# A minibinder for an Arthrobacter HPt domain-containing protein

Our target is an HPt domain-containing protein from Arthrobacter.

Target sequence: MPGADAAHRFAATYTRMLPARVERINQALDDGDDHQAMDAVLSLKISSAMVGALQMEQHCARLEDALARTDRTGAAAAGEDVTRHQAELEKVLRVPGNKLLPVQALDKEGCSTPNKTGTLESNQTH

Starting binder: MDREEERRLIREILEALRNGDFEEAQRILRDVNPEMRQMFSALIEFFQNYRLPEERRRHILRDVLEFFKEFFGDDPDFERDIRDLIREFR

Structure prediction before any mutation:
């Protein structure tokens, strides 16, 4: 199946390039160069969207937003989240059979059952 | 043969994105195979939602071209085409 092989190759390509793309972000943040940081984060953001790495895309969006507001503390925090998530992705992608990054439902929650006031209607875990 | 047509379509989509011609990019997308269509759709939507200055758009498209160069790296003809496109996108 040509399509399945292509999807595997896309994920492998993303994984191979991920360390350099994150390092570019971190270097720009260390240098205090918001212009280069914005360039680097947008590049990672689009690559993440292309391969379906939606959680990394969200971390990149938060970093982008912090940079646009000149929020140094928020940018540093979002940059740490990018690096942390890179480590998580490398752990998952190191397994040869794991071709597609997980798209976590942000929360299927979210609500507890006999929970807070005994409403059971929010039990979505079947 | 499939590979040659695929290269042409990819080049045309990327040129349309460089020019900001999103209607043309979407039109070309319909001729791309379904799996690559999903990936390119994400790319086109990104540039549509972000009205980037030309310099930044060019920088990001260059990074996208490097992604495809890595993806197709065993095809010297395609690698040459990608390298030429990178020069055009500076």
């Amino acid at each position: 199946m040509p399509g399945a092989d292509a999807a595997h190759r896309f994920a492998a390509t993303y994984t191979r390039m991920l360390p350099a793309r994150v390092e570019r972000i971190n270097q720009a943040l260390d240098d205090g160069d918001d212009h280069q940081a914005m360039d680097a984060v947008l590049s990672l953001k689009i690559s993440s969207a292309m391969v379906g790495a939606l959680q990394m895309e969200q971390h990149c969006a938060r970093l982008e937003d912090a940079l646009a507001r000149t929020d140094r503390t928020g940018a540093a925090a979002a940059g740490e989240d990018v690096t942390r998530h890179q480590a998580e992705l490398e752990k998952v992608l190191r397994v040869p059979g794991n071709k597609l990054l997980p798209v976590q439902a942000l929360d299927k929650e979210g609500c507890s059952t006999p929970n807070k006031t005994g409403t059971l209607e929010s039990n979505q875990t079947h | 043969m499939d590979r040659e047509e695929e290269r042409r379509l990819i080049r045309e989509i990327l040129e349309a994105l460089r020019n900001g011609d999103f209607e043309e990019a979407q039109r070309i997308l319909r001729d791309v195979n379904p799996e690559m269509r999903q990936m390119f759709s994400a790319l086109i939507e990104f540039f549509q939602n972000y009205r980037l200055p030309e310099e930044r758009r060019r920088h990001i498209l260059r990074d996208v071209l490097e992604f495809f160069k890595e993806f197709f790296g065993d095809d010297p003809d395609f690698e040459r085409d990608i390298r030429d496109l990178i020069r055009e996108f500076r």

Nothing here is measured: every structure and every effect on binding is a computed prediction.

## Around the target's Phe10

We begin with F67L. Phe67, on the binder's fourth helix, lies against the target's Thr13, Tyr14, Met17, Met50 and Val51. If this change were made, binding would probably be much the same, so the starting design remains our reference, the best design so far. Leucine keeps Met17 and picks up Phe10, while letting go of the others, and the binder's Met36 loses Phe10. A smaller hydrophobic side chain can apparently stand in for the ring.

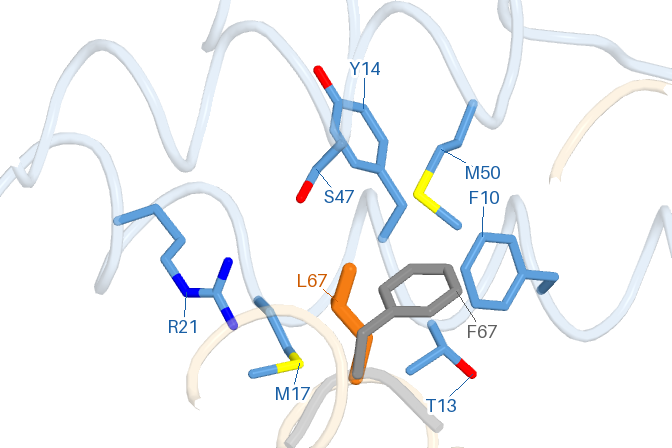
F67L near the target's Phe10, Tyr14, Met17 and Met50, with the old side chain gray, the new one orange and target residues blue. These views use one predicted model apiece and draw its polar contacts as dashes; a bond that most other predictions lack is treated as absent in the text.

The next candidate is E35Y, on the binder's third helix, where the glutamate touches the target's Gly3 and Ala6. In this variant, predicted recognition of the target is about equal to that of the reference, and we keep glutamate. Tyrosine retains those neighbors and also reaches Ala7 and Phe10. Notice that touching more of the target does not automatically make a better design.

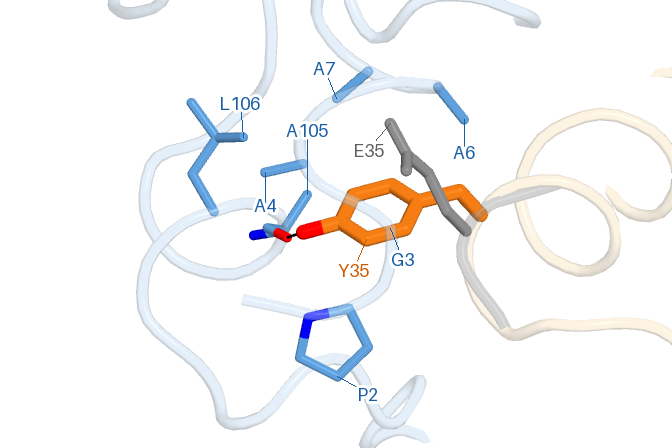
E35Y near the target's Gly3, Ala6 and Ala7, with the old binder laid onto the new pose.

## The target's Ile46 and Met50, and the Arg9 edge

Now consider L43M. Leu43, on the binder's third helix, rests on the target's Ile46 and Met50. After this change, the binder is predicted to hold on more tightly, and the candidate becomes our reference. Methionine itself touches only Met50, but the binder's Phe47 and Ile60 now meet Ile46. Its flexible, unbranched chain may let the surrounding hydrophobic residues settle more comfortably against the target.

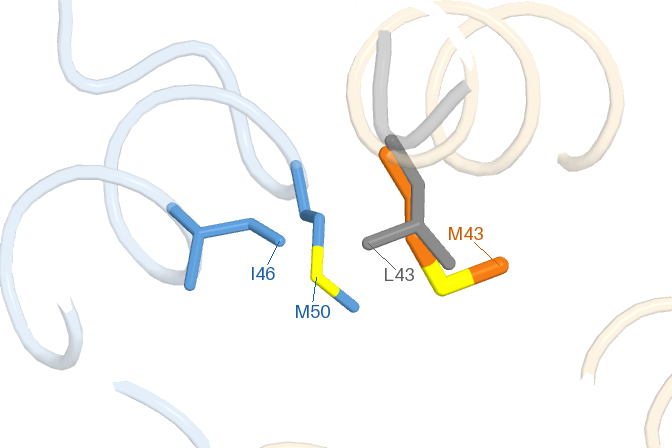
L43M beside the target's Ile46 and Met50.

One helical turn along, F47V replaces the binder ring that now leans on the target's Ile46. Predicted binding after this change is weaker, so Phe47 stays. Valine makes no lasting contact with the target. It is probably too short to cover Ile46, and its branched shape is also less suited to a helix.

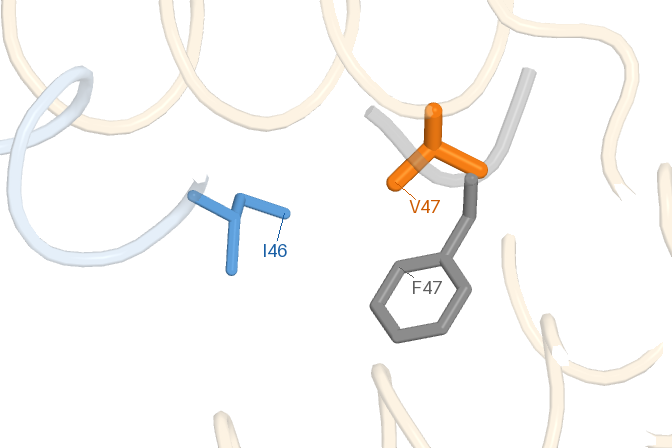
F47V beside the target's Ile46.

R3N takes us to the binder's first helix, where Arg3 has no persistent contact with the target. Carrying this change, the binder is expected to attach about as firmly, and the reference stands. Asparagine finds no partner either. Removing a positive charge near the target's Arg9 might sound useful, but this position seems too peripheral to matter.

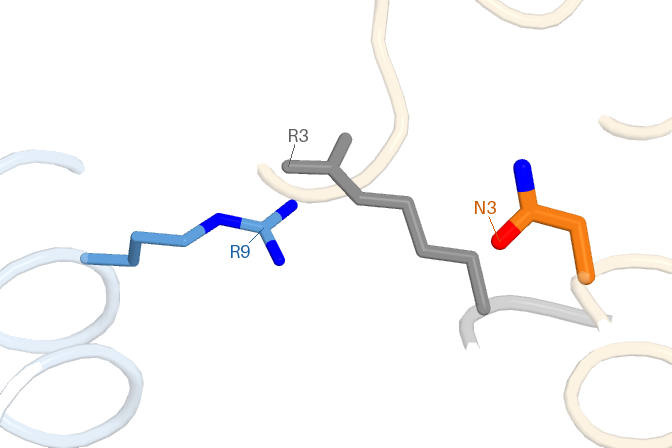
R3N and the target's Arg9.

Back on the fourth helix, we try F68V. The binder's Phe68 sits against the target's Met50. With valine there, the binder is expected to bind about as tightly, and we retain phenylalanine. Valine only grazes Met50. The binder's Met43 gains the target's Ile46, while its Phe46, Tyr50 and Ile60 lose Lys45, Leu42 and Ile46, respectively. The hydrophobic cluster seems able to rearrange around a moderate loss of bulk.

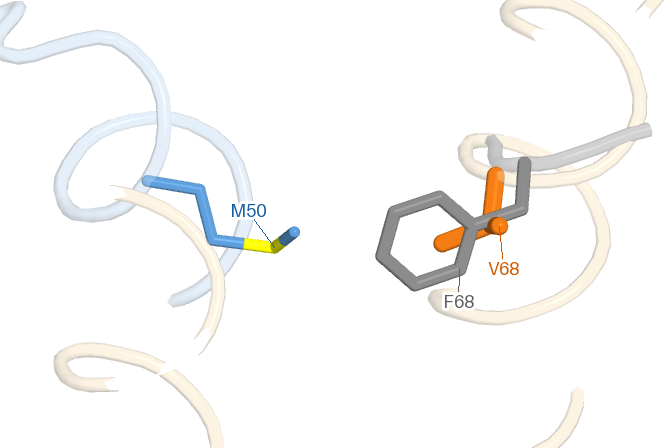
F68V beside the target's Met50.

M43Q returns to the binder methionine that touches the target's Met50. If this change were made, binding would probably be severely compromised, so Met43 stays. Glutamine touches both Ile46 and Met50, just as the original leucine does, while the binder's Phe46 loses Lys45 and its Ile60 loses Ile46. The likely problem is chemistry. Glutamine is close to methionine in length, but its amide gives up hydrogen bonds to water on entering a greasy patch that offers little in return.

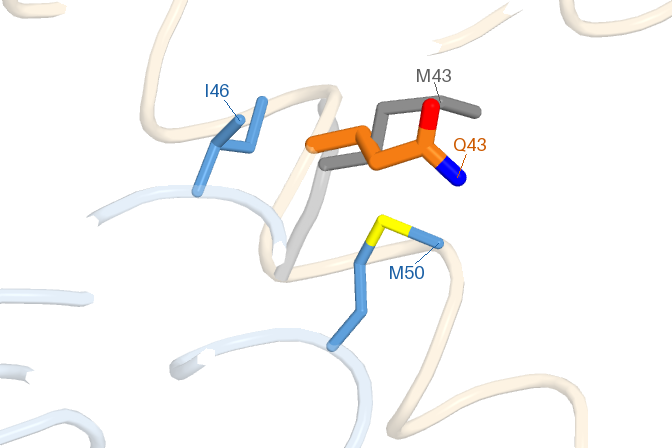
M43Q beside the target's Ile46 and Met50.

## Around the target's Lys45 and Ala49

Y50H lies in the loop between the binder's third and fourth helices. Tyr50 contacts the target's Leu42 and Glu64, and hydrogen-bonds to Lys45 and Glu64. In the Y50H variant, predicted recognition is improved, and we carry histidine forward alongside Met43. Histidine hydrogen-bonds to Lys45 and lies against it, but the Leu42 and Glu64 contacts are gone. The contacts alone do not explain the gain, though a compact polar ring may fit this charged edge more easily.

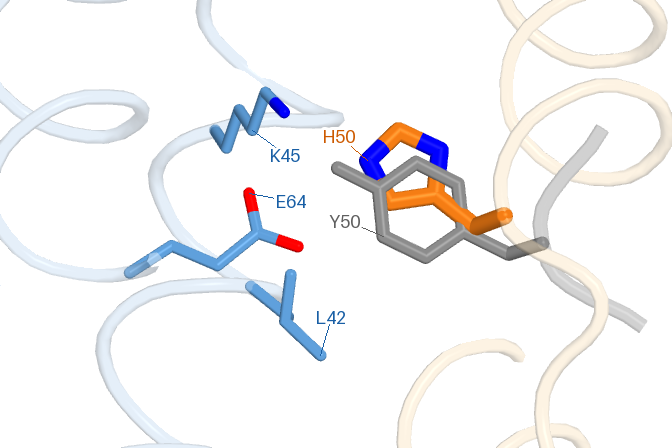
Y50H among the target's Leu42, Lys45 and Glu64.

Nearby, F46Y adds a hydroxyl to a ring on the binder's third helix that nestles against the target's Leu42, Lys45 and Ile46. After this change, the binder is predicted to hold on more loosely, and we keep Phe46. Tyrosine still touches Lys45 and Ile46, but trades its packing on Leu42 for a hydrogen bond to that residue's backbone. The bond presumably fails to repay the lost packing and the cost of drawing a hydroxyl out of water.

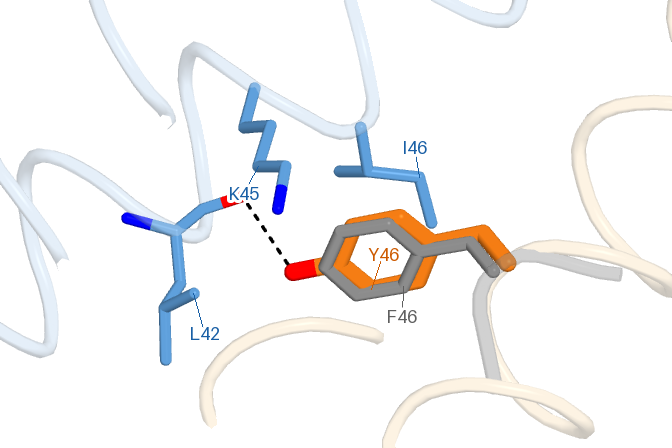
F46Y against the target's Leu42, Lys45 and Ile46.

A42L enlarges a small residue on the same binder helix, one that touches the target's Ala49. Computed binding after this change is about the same, leaving the reference as it is. Leucine also touches only Ala49, and elsewhere the binder's His59 gains a hydrogen bond to the target's Asp39. There appears to be room here, but little for the extra carbons to grip.

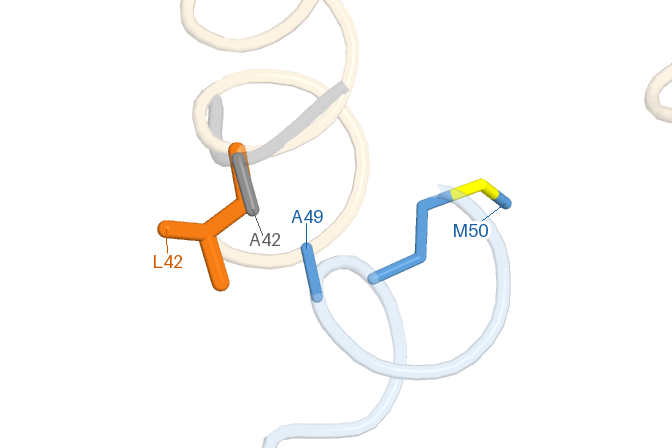
A42L near the target's Ala49 and Met50.

## Along the binder's fourth helix

With V64F, we put a ring where the binder's valine meets the target's Ile46 and Met50. Carrying this change, the binder is expected to attach with similar firmness, so valine stays. Phenylalanine keeps both neighbors and adds Ser47. Elsewhere, the binder's Glu6 pairs with Arg9, its Met39 reaches Ala7 and its Phe40 reaches Phe10. But its Met36 loses Phe10, its Ile60 loses Ile46, and its Arg56 loses a hydrogen bond to His35. These gains and losses plausibly cancel.

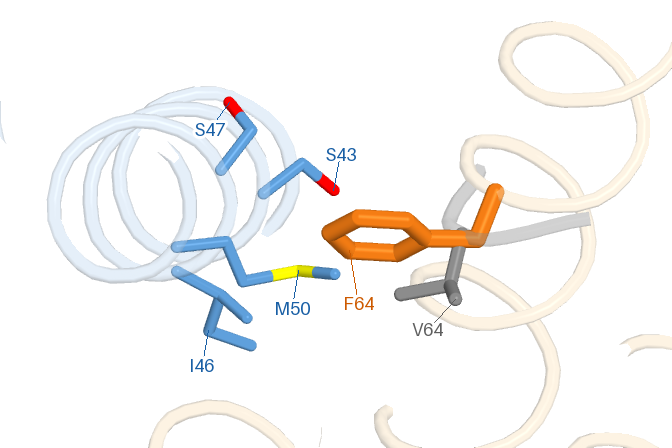
V64F among the target's Ser43, Ile46, Ser47 and Met50.

E70Q removes a charge. The binder's Glu70 forms a salt bridge with the target's Arg16 and touches Thr13 and Met17. With this change, the binder is expected to bind about as tightly, and the reference is unchanged. Glutamine hydrogen-bonds to Arg16 and keeps Met17, though not Thr13. A neutral polar partner seems sufficient, perhaps because surrounding water already dampens the attraction between the charges.

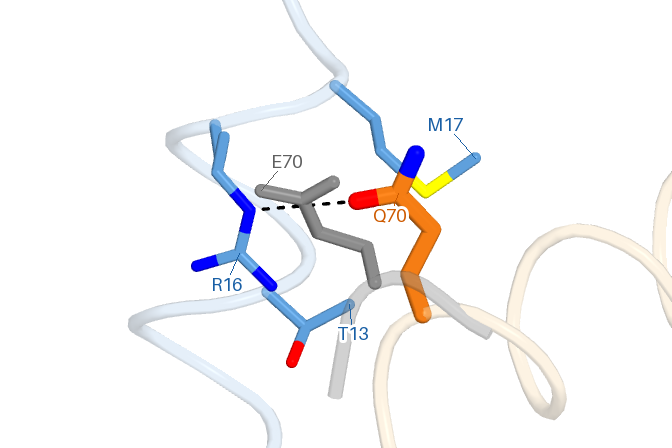
E70Q near the target's Thr13, Arg16 and Met17.

I60A trims a binder side chain that contacts the target's Asp39, Leu42, Ser43 and Ile46. If this change were made, binding would probably be largely unaffected, and we continue with isoleucine. Alanine has no stable contact with the target, and the binder's Asp63 stops packing against Arg21. The contacts do not explain this tolerance, which reminds us that a well-connected residue need not be essential.

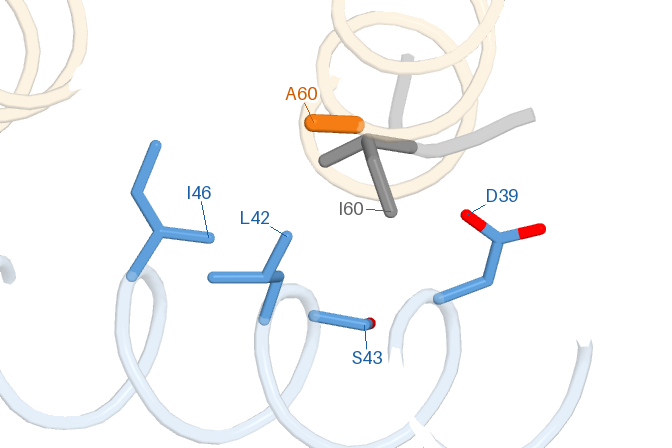
I60A opposite the target's Asp39, Leu42, Ser43 and Ile46.

## The binder's third helix and first helix

M36L changes a residue on the binder's third helix that touches the target's Phe10. In this variant, predicted recognition roughly matches the reference, so Met36 remains. Leucine touches Phe10 too. Either hydrophobic side chain seems adequate here, whereas at binder position 43 the predictions distinguish between the same two amino acids.

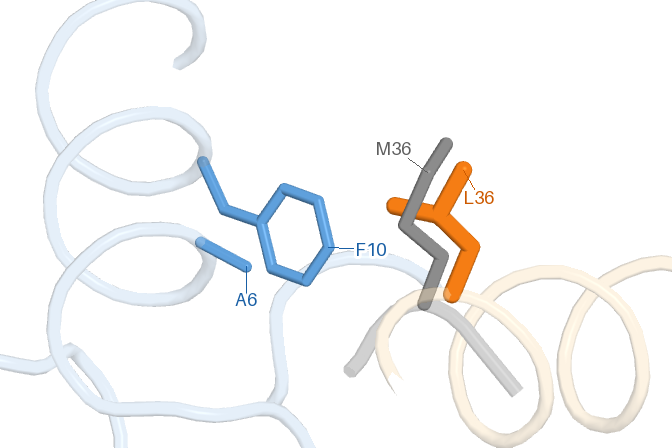
M36L near the target's Ala6 and Phe10.

A42V revisits the binder alanine facing the target's Ala49. After this change, the binder is predicted to hold on about as tightly as the reference, and alanine stays. Valine reaches Met50 as well as Ala49, and the binder's His59 again gains a hydrogen bond to Asp39. Since alanine, valine and leucine fare alike, size seems to matter little over this range.

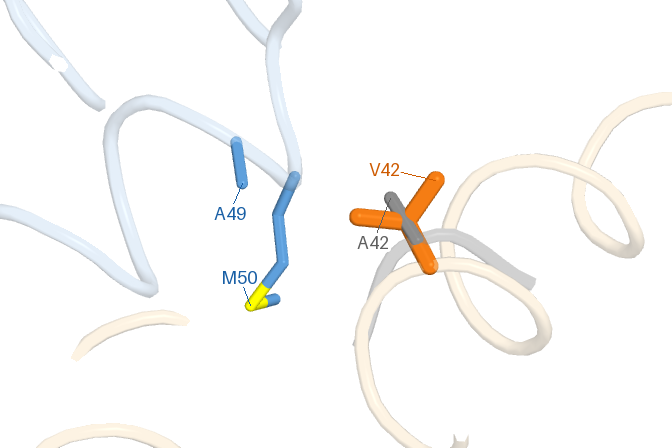
A42V beside the target's Ala49 and Met50.

E6D shortens an acidic side chain on the binder's first helix, which has no regular contact with the target in the reference. Predicted binding after this change is essentially the same, and we keep glutamate. Aspartate makes no lasting contact either. With the charge preserved and no firm interaction to disturb, little effect is understandable.

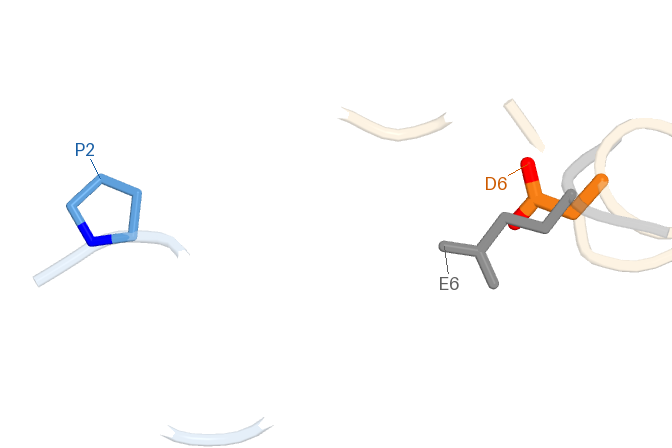
E6D and the target's Pro2.

## The binder's aromatic residues at 67, 68 and 71

Now take F68A. In the current reference, the binder's Phe68 touches the target's Phe10 and Met50. Carrying this change, the binder is expected to attach far less firmly, so phenylalanine stays. Alanine keeps only Phe10. The binder's Met43 shifts from Met50 to Ile46, its Met36 loses Phe10, and its Arg56 loses Leu42. New contacts, from the binder's Phe71 to Ala6 and a salt bridge from its Asp74 to Arg9, do not compensate. Valine is tolerated here in an earlier reference, which suggests a minimum of hydrophobic bulk, below which the packing around Met50 gives way.

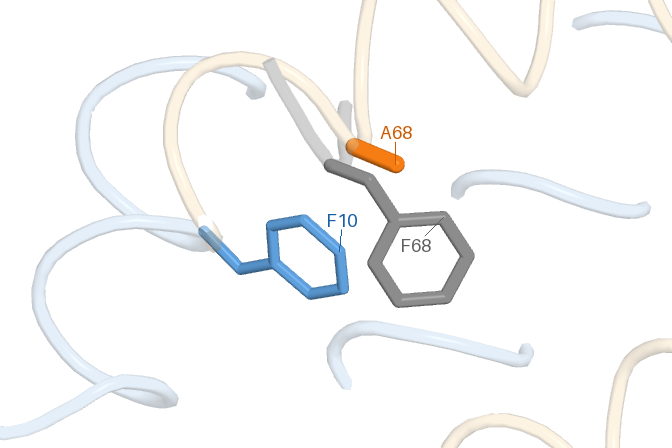
F68A near the target's Phe10, with the old binder laid onto the new pose.

F71Y adds a hydroxyl to the binder ring that lies against the target's Arg9 and Phe10. With this change, the binder is expected to bind more tightly, and the candidate becomes our reference. Tyrosine keeps both contacts and hydrogen-bonds to Arg9, while the binder's His50 gains a hydrogen bond to Glu64. Compare this with F46Y. Here the hydroxyl finds a polar partner without sacrificing packing, which may be why it pays off.

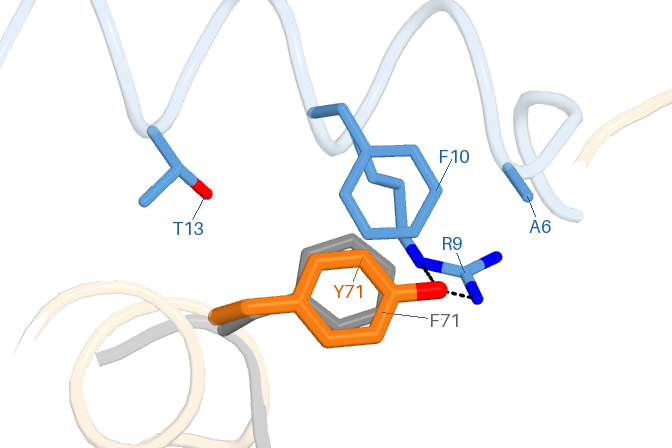
F71Y among the target's Ala6, Arg9, Phe10 and Thr13.

F67T replaces the binder ring that now spans the target's Phe10, Thr13, Tyr14, Met17, Met50 and Val51. If this change were made, binding would probably be compromised, and we keep Phe67. Threonine touches only Phe10 and Met17. The binder's Tyr71 gains Ala6 but loses its hydrogen bond to Arg9, and its Ile60 loses Ser43. Leucine, tolerated in the starting design, has the same partners as threonine, so the likelier culprits are threonine's smaller size, polarity and poorer fit to a helix.

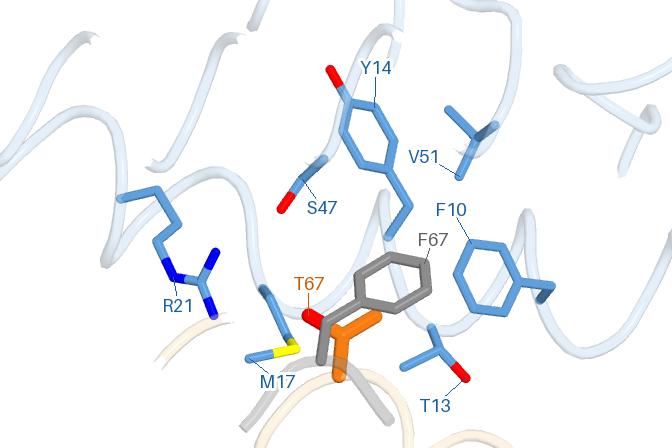
F67T near the target's Phe10, Thr13, Tyr14, Met17 and Val51.

## What this target wants from a binder

Our best design carries L43M, Y50H and F71Y. It is predicted to bind far better than the starting design, and its interface is modelled with confidence.

Final binder: MDREEERRLIREILEALRNGDFEEAQRILRDVNPEMRQMFSAMIEFFQNHRLPEERRRHILRDVLEFFKEYFGDDPDFERDIRDLIREFR

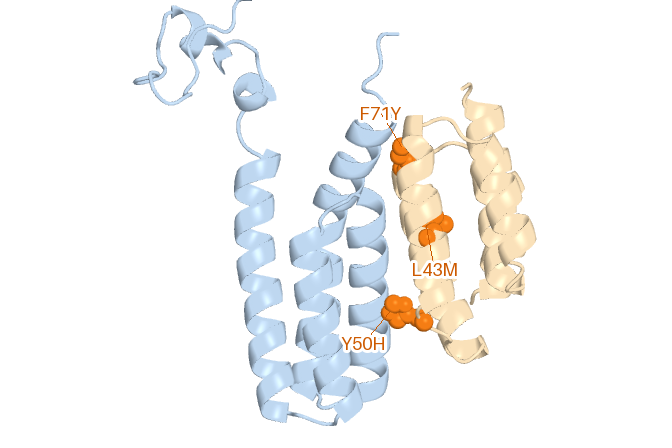
The whole final complex, with the target pale blue, the binder pale orange and the side chains that differ from the start as orange spheres.

The predictions favor hydrophobic cover over the target's Phe10, Met17, Leu42, Ile46 and Met50. On the binder, that means methionine at 43, phenylalanine at 46 and 47, and substantial nonpolar side chains at 67 and 68. Phenylalanine serves at both of those, with leucine tolerated at 67 and valine at 68.

At the edges, they favor rings that can hydrogen-bond: the binder's His50 toward Lys45 and Glu64, and its Tyr71 toward Arg9. The binder's Arg56 and Asp63 also form modelled salt bridges with Asp39 and Arg24, although no candidate tests them directly. Binder positions 3, 6, 35, 36, 42, 60, 64 and 70 accept the changes tried without a clear predicted gain.

What the predictions discourage is polarity in the hydrophobic center, as with glutamine at 43, tyrosine at 46 or threonine at 67, and too little bulk, as with valine at 47 or alanine at 68. They favor keeping that center filled and nonpolar, and adding hydrogen bonds at its rim.